How can a small helical protein grip a surface where greasy side chains lie among charged ones and exposed loop backbone? Covering nonpolar groups is favorable, but polar groups that lose their water need new partners. The target here is a phospholipid transport system substrate-binding protein from Dongia. All structures and binding effects described are computed, not measured.

Target: MISRRTLLGSLAVAGAGMVLGPRRVLADAGVEATARITAFYDALLECMRNGAELGFDGRYRIIQPVLNDTFDVATMCRISVGPDWTAMSGEDKGAVLQTFDRYIVTTYAARFRSYSNQKFEIGAVKSAGEDRVLVETKLVRSNGEPVELNYLFRLNENAWRVIDIYLAGSISQMAQLRAEFAQSLRQGGATALVAQLEQKIQDLKKEA

Starting binder: MMFVFMLIIYVLINNDDPELHKEIIKILKKYNKKFEEAGGFDEEIKKEFAEELYRFFKKNGLEEFEKEIEKYLKQ

Co-folded model of the target and the binder:
Amino acid sequence: MISRRTLLGSLAVAGAGMVLGPRRVLADAGVEATARITAFYDALLECMRNGAELGFDGRYRIIQPVLNDTFDVATMCRISVGPDWTAMSGEDKGAVLQTFDRYIVTTYAARFRSYSNQKFEIGAVKSAGEDRVLVETKLVRSNGEPVELNYLFRLNENAWRVIDIYLAGSISQMAQLRAEFAQSLRQGGATALVAQLEQKIQDLKKEA
Amino acid sequence: MMFVFMLIIYVLINNDDPELHKEIIKILKKYNKKFEEAGGFDEEIKKEFAEELYRFFKKNGLEEFEKEIEKYLKQ
Repeated sequence: MISRRTLLGSLAVAGAGMVLGPRRVLADAGVEATARITAFYDALLECMRNGAELGFDGRYRIIQPVLNDTFDVATMCRISVGPDWTAMSGEDKGAVLQTFDRYIVTTYAARFRSYSNQKFEIGAVKSAGEDRVLVETKLVRSNGEPVELNYLFRLNENAWRVIDIYLAGSISQMAQLRAEFAQSLRQGGATALVAQLEQKIQDLKKEA
Repeated sequence: MMFVFMLIIYVLINNDDPELHKEIIKILKKYNKKFEEAGGFDEEIKKEFAEELYRFFKKNGLEEFEKEIEKYLKQ
């Protein structure tokens, strides 16, 4: 698990006092990002192991705070909306963000409700550009091939939080979601997008 | 696509059929490669991905998930 900090082997910053080099920034990012993903996965596993006992509302209560601490939901929402975001009124931005946040938490609460000895392995942390790191993880099952779930973190307001998830290596959730939202936005703007997300929330709750 | 991603994860978490898992992982690897070769997101590849997921869910009798993808494709 922890070995992914091997990218931190440079001795170039030793003795520099107040100077923070790129390797110290990466080390700090890696520690924080790994801690956030660990807490997030621990909450998911709790919901999976105790899913029926907790019920949807119980799982929602466990997931909501840790998801909001781990994911930069406001940034993900803005990225998913795309260029239309800047043209939205403050009221529309608020409605879209509130509904998007509920949609994401609802999705995890509805889907992570049973357990059959899955585990999550947290692996390497890699630089992904300025103020960005990628945390590589795997969903592991005892009788199947692991599935890569890689988390793109960004530093914002002195905290590292997730802004994208890559499935199977390179399949970006945010790019996919942006394309989906573009249709609703073209058809009826923020109101249509909110209605779409509310419908998805209701459908998910029926499954839970 | 986030809800489609979570459908895939849900299948992997909540279904013990190894042949079903092999099939969906094969689909994921195929489209991972297609997106990599395109340099990232591509609308035509996204449509192909969604259509293949639709067929996967239909073939495997996962009607709830089939209907969810169908709604997405009809947007």

Each mutant changes the binder and is compared with the working design, the best one so far.

## Mutant 1: F5R and I8E

In the binder's first helix, F5 lies against target L167, I171, S172, Q173 and Q176, while I8 grazes target L167. What happens when both become charged?

Result: The pair is expected to hurt badly, and no reliable pose emerges. Burying charges beside nonpolar side chains is a likely cost, though neither change is tested alone.

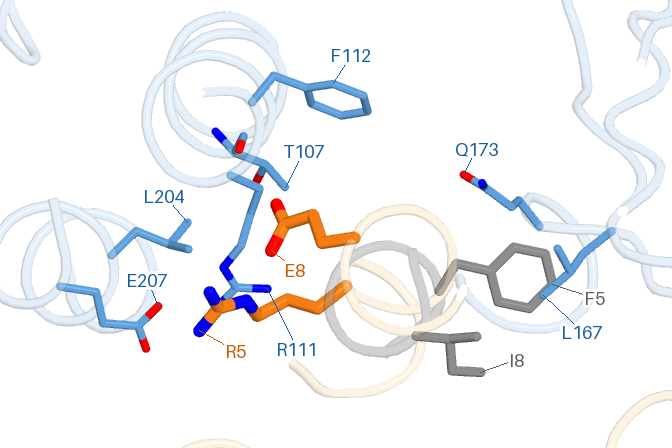
F5R and I8E laid onto the earlier pose near target L167 and Q173, with old side chains gray, new ones orange and target residues blue. The close-ups each come from a single predicted structure, whose polar contacts are dashed; a bond that most other predictions lack is treated as absent in the text.

## Mutant 2: I13M

Further along that helix, I13 packs against target M48 and F112, and its backbone hydrogen-bonds to target Q118. Can methionine do the same job?

Result: This change is expected to hurt. M13 keeps target F112 and reaches L139, but loses M48 and the Q118 bond. Branched isoleucine probably fits better than a flexible chain.

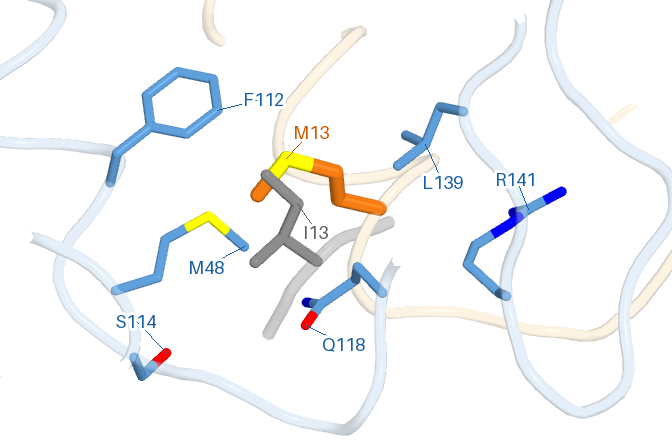
I13M beside target M48, F112, Q118 and L139.

## Mutant 3: N32Q and E68Y

N32, in the second helix, hydrogen-bonds to the target loop at A168 and S170 and touches I171. In the fourth helix, E68 pairs with target R111 but sits near the like-charged E207. How do glutamine and tyrosine fare?

Result: Together they are expected to hurt. Q32 bonds to the backbone of target S170 and S172, and Y68 to target E207, but the salt bridge is gone. The pose shifts, taking binder I9 off target F112 and binder I13 off target M48, which may outweigh the new bonds.

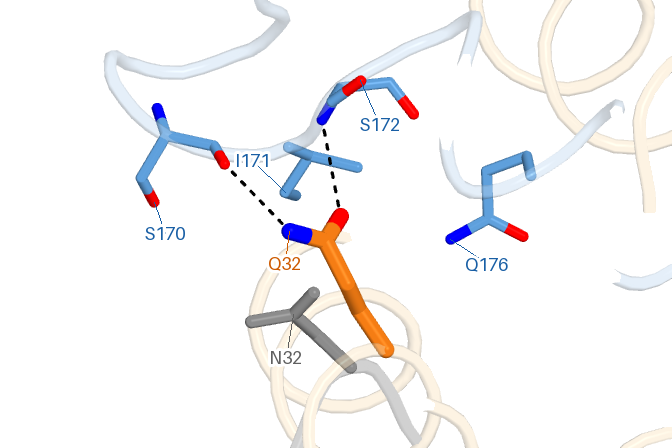
N32Q near target S170, I171 and S172, with the old binder laid onto the new pose.

## Mutant 4: M1K

The binder's first residue rests on target Q176. What does a positive side chain do here?

Result: Lysine is expected to hurt. It only brushes target E180, and the binder shifts, losing contacts with target F112, M48 and E145. The local contacts do not explain such distant effects.

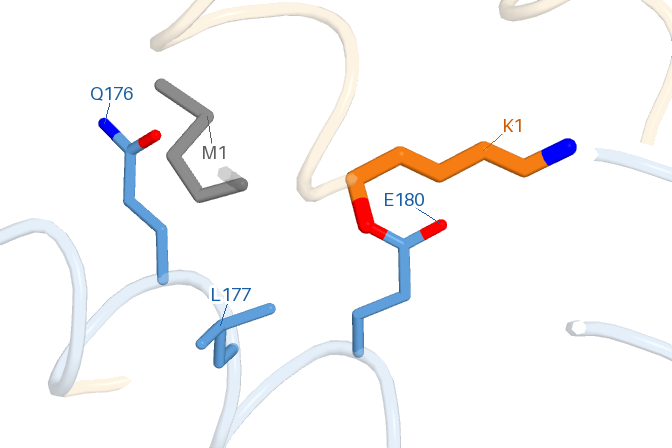
M1K near target Q176, L177 and E180.

## Mutant 5: M2V and N32S

Binder M2 touches target I104, Q173 and L177, and N32 bonds to the loop at target A168 and S170. What if both shrink?

Result: The combination is expected to help, and it becomes the working design. V2 keeps target Q173 and adds a backbone bond to E180. S32 still bonds to the backbone of target A168 and S170, so a small polar group seems sufficient there. Either change could be responsible for the gain.

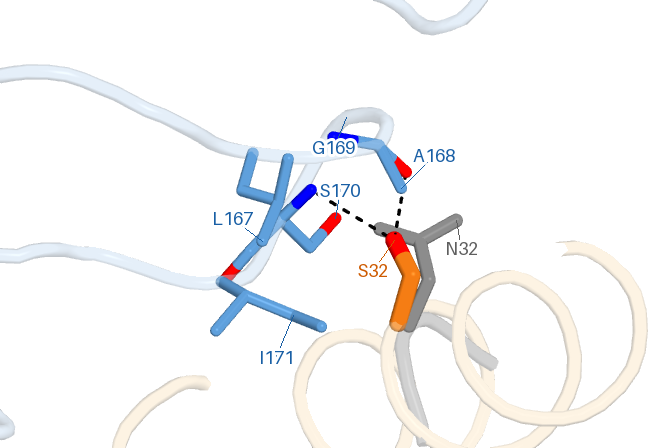
N32S beside target A168, G169, S170 and I171.

## Mutant 6: L28W, S32R and F49L

Binder L28 covers target L167, S32 bonds to the adjoining target loop, and F49, in the third helix, touches target I171. How does resizing all three play out?

Result: This set is expected to hurt greatly. W28 still meets target L167, but R32 loses the loop bonds and L49 has no lasting contact. Binder K46 also leaves target Q176 and A179. Arginine may be too long to sit against the loop.

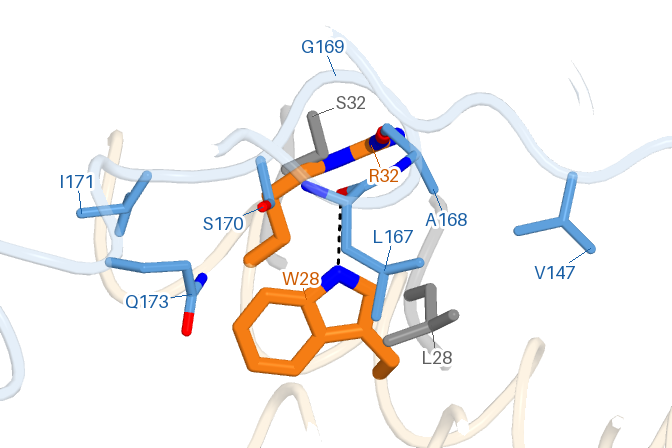
S32R and L28W near target L167, A168, S170 and I171.

## Mutant 7: I13S and F41L

I13 now contacts target M48, F112 and L139, while F41, in a binder loop, lies across target A175, Q176 and A179. Will smaller residues serve?

Result: Shrinking both is expected to hurt. S13 makes backbone bonds to target S116 and Q118 but abandons the nonpolar cluster, and L41 retains only target A175. Lost packing is the likely cost.

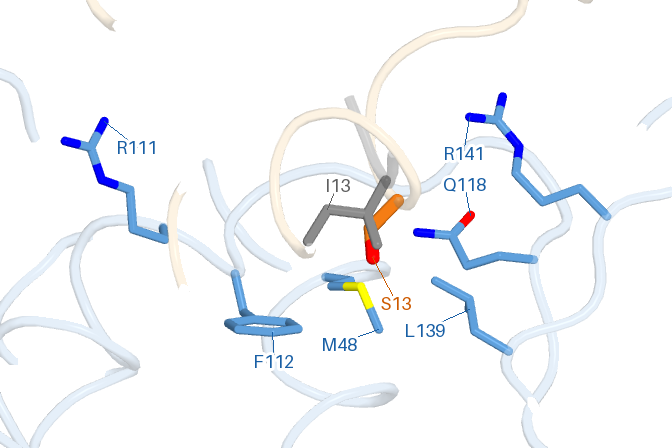
I13S near target M48, F112, Q118 and L139.

## Mutant 8: S32M, F35L and E64M

Binder S32 bonds to the target loop, F35 touches target I171, and E64 lies against the like-charged target E207. What follows if all three become aliphatic?

Result: The changes are expected to hurt severely. M32 packs on target I171 and A175 without the backbone bonds, while L35 and M64 find no steady partner. Any relief from charge repulsion appears too small to cover these losses.

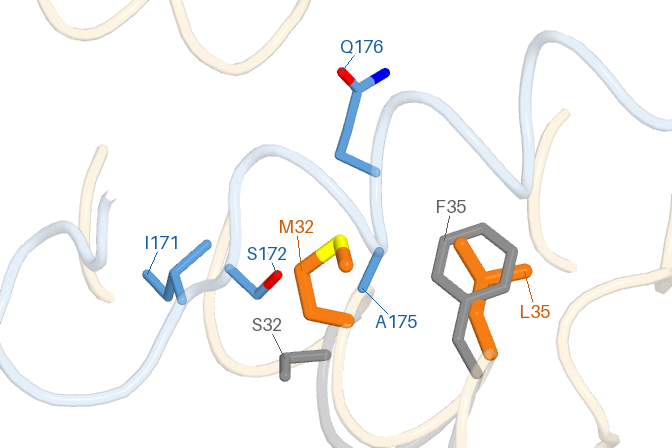
S32M and F35L near target I171, S172 and A175, with the old binder laid onto the new pose.

## Mutant 9: F3Y, P18R and L28D

Binder F3 rests on target E180, P18 skims target N143, and L28 covers target L167. What comes of making each more polar?

Result: The trio is expected to hurt badly, leaving no dependable pose. Aspartate facing target L167 is a plausible cause, but it is not isolated.

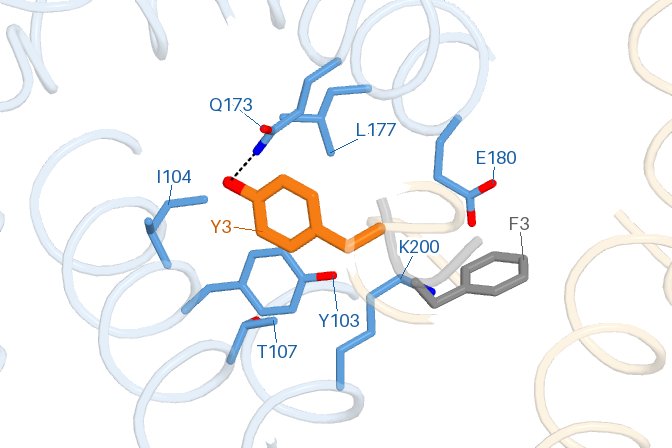
F3Y near target Y103, L177 and E180.

## Mutant 10: S32I

Binder S32 bonds to the backbone of target A168 and S170 and also touches I171. Can isoleucine take its place?

Result: Alone, this change is expected to hurt a great deal. I32 touches target I171 but makes neither bond. Binder F35 loses target I171, and binder K46 loses target Q176 and A179. The loop probably needs a compact hydrogen-bonding partner, which also fits the glutamine, arginine and methionine mutants.

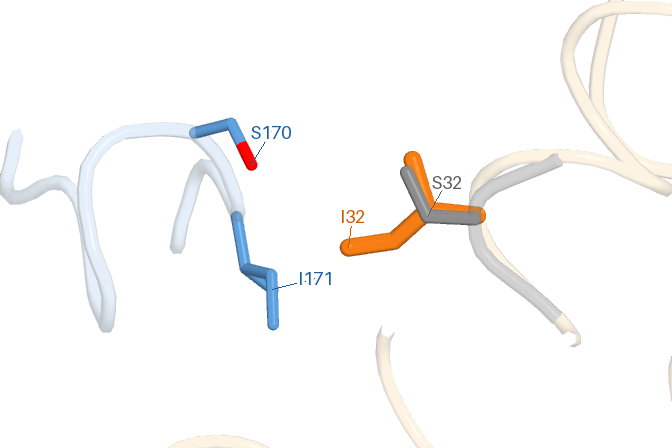
S32I beside target S170 and I171, with the old binder laid onto the new pose.

## Mutant 11: P18K and E64A

Binder P18 is only just in reach of target N143, and E64 sits against target E207. What do lysine and alanine offer?

Result: The pair is expected to make little difference, so the working design stays. K18 packs on target N143, and A64 has no steady contact. Both positions may be peripheral, unless their effects cancel.

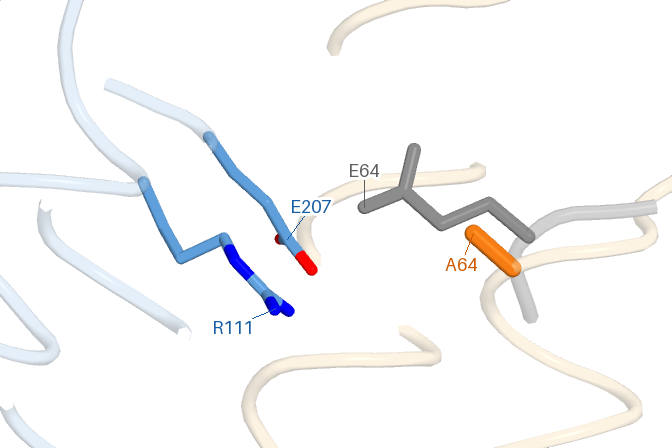
E64A near target R111 and E207.

## Mutant 12: N14L, H21L and F49N

Binder N14 hydrogen-bonds to target S114 and the backbone of R111. Binder H21 bonds to target R141, and F49 touches target I171. What if each switches polarity?

Result: The swap is expected to hurt substantially. L21 packs on target R141 and V147 without a hydrogen bond, while L14 and N49 lose steady contact. The pose moves, and binder F5 leaves target I165, L167 and Q173. The lost bonds may have helped position the helices.

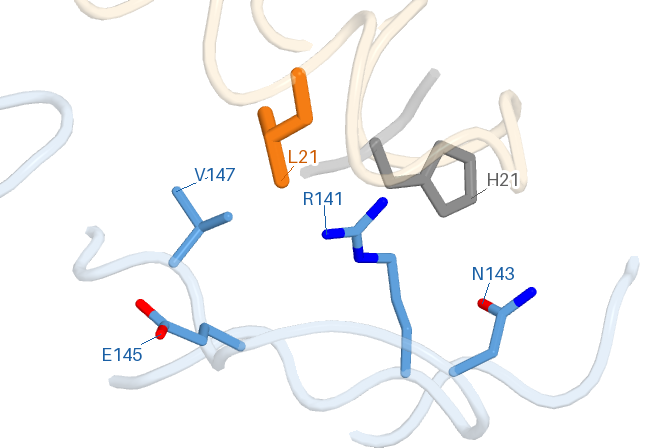
H21L near target R141, E145 and V147.

## Mutant 13: F3N

Near the binder's N-terminus, F3 rests on target E180. How does a small amide compare with the ring?

Result: Asparagine is expected to help, and this mutant becomes the working design. N3 hydrogen-bonds to target Y103, and binder M1 now packs on target F181 and L197. A short polar residue seems to suit this spot and may let the terminus settle.

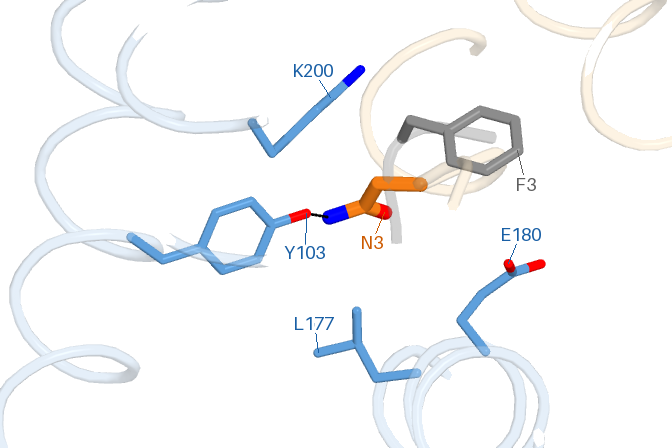
F3N near target Y103, L177 and E180.

## Mutant 14: F5W, K29E and F35L

Binder F5 contacts target I165, L167, S172 and Q173. Binder K29 forms a salt bridge with target E145, and F35 touches target I171. What do a larger ring, a reversed charge and a leucine do together?

Result: They are expected to hurt sharply. W5 extends to target L149 and bonds to the I171 backbone, but E29 loses the salt bridge and L35 makes only glancing contact. Binder V2 and N3 also lose their hydrogen bonds. The wider reach of tryptophan apparently does not make up for these losses.

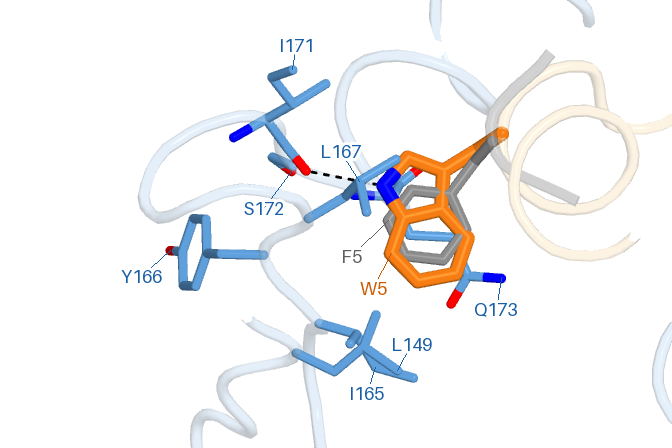
F5W among target L149, I165, L167, I171 and Q173.

## Mutant 15: Y10H, N15T and P18E

Binder Y10 packs on target R111 and bonds to R113. The backbone of binder N15 bonds to target R141, and P18 grazes target N143. How do these three polar replacements fare?

Result: The set is expected to help and is carried forward. H10 both packs on and bonds to target R111, E18 touches target N143, and T15 has no steady contact. Binder I13 regains target M48, though binder E68 loses its bridge to target R111. Better seating of the first helix may explain the gain, but no single change can be credited.

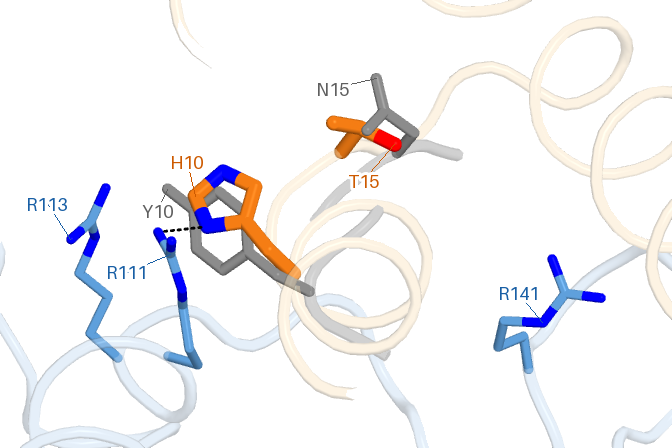
Y10H and N15T near target R111, R113 and R141.

## What the target wants

Mutant 15 is the best design overall. It carries M2V, N3 in place of F3, Y10H, N15T, P18E and N32S, and is predicted to bind far better than the start, with a confidently modelled interface.

Final binder: MVNVFMLIIHVLINTDDEELHKEIIKILKKYSKKFEEAGGFDEEIKKEFAEELYRFFKKNGLEEFEKEIEKYLKQ

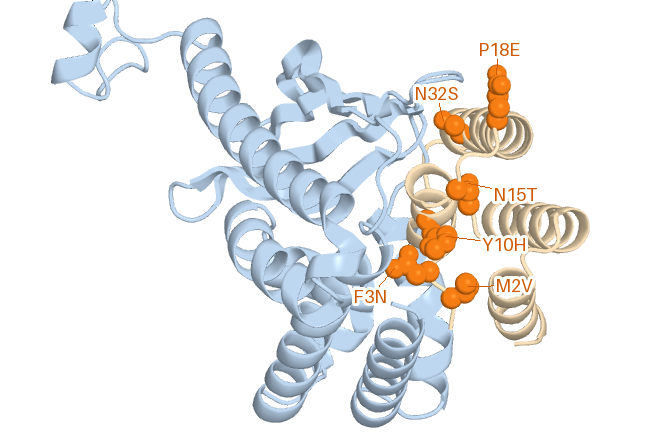
The final complex, with the target pale blue, the binder pale orange and side chains that differ from the start as orange spheres.

The predictions favor a nonpolar center: binder F5, I8 and L28 around target L167, and binder I9 and I13 on target F112. Isoleucine is preferred over methionine at binder position 13. The best design also keeps binder M1 against target F181 and L197, F41 on target A175 and A179, and F49 on target I171.

Around this center, they favor compact polar partners: binder S32 for the backbone of target A168 and S170, and binder N3 for target Y103. Evidence from combined changes also supports binder H10 at target R111, N14 at target S114, H21 at target R141 and K29 opposite target E145.

The predictions argue against charges facing target L167, lysine at binder position 1, and long or nonpolar side chains at binder position 32. They also disfavor trading well-placed hydrogen bonds for extra packing.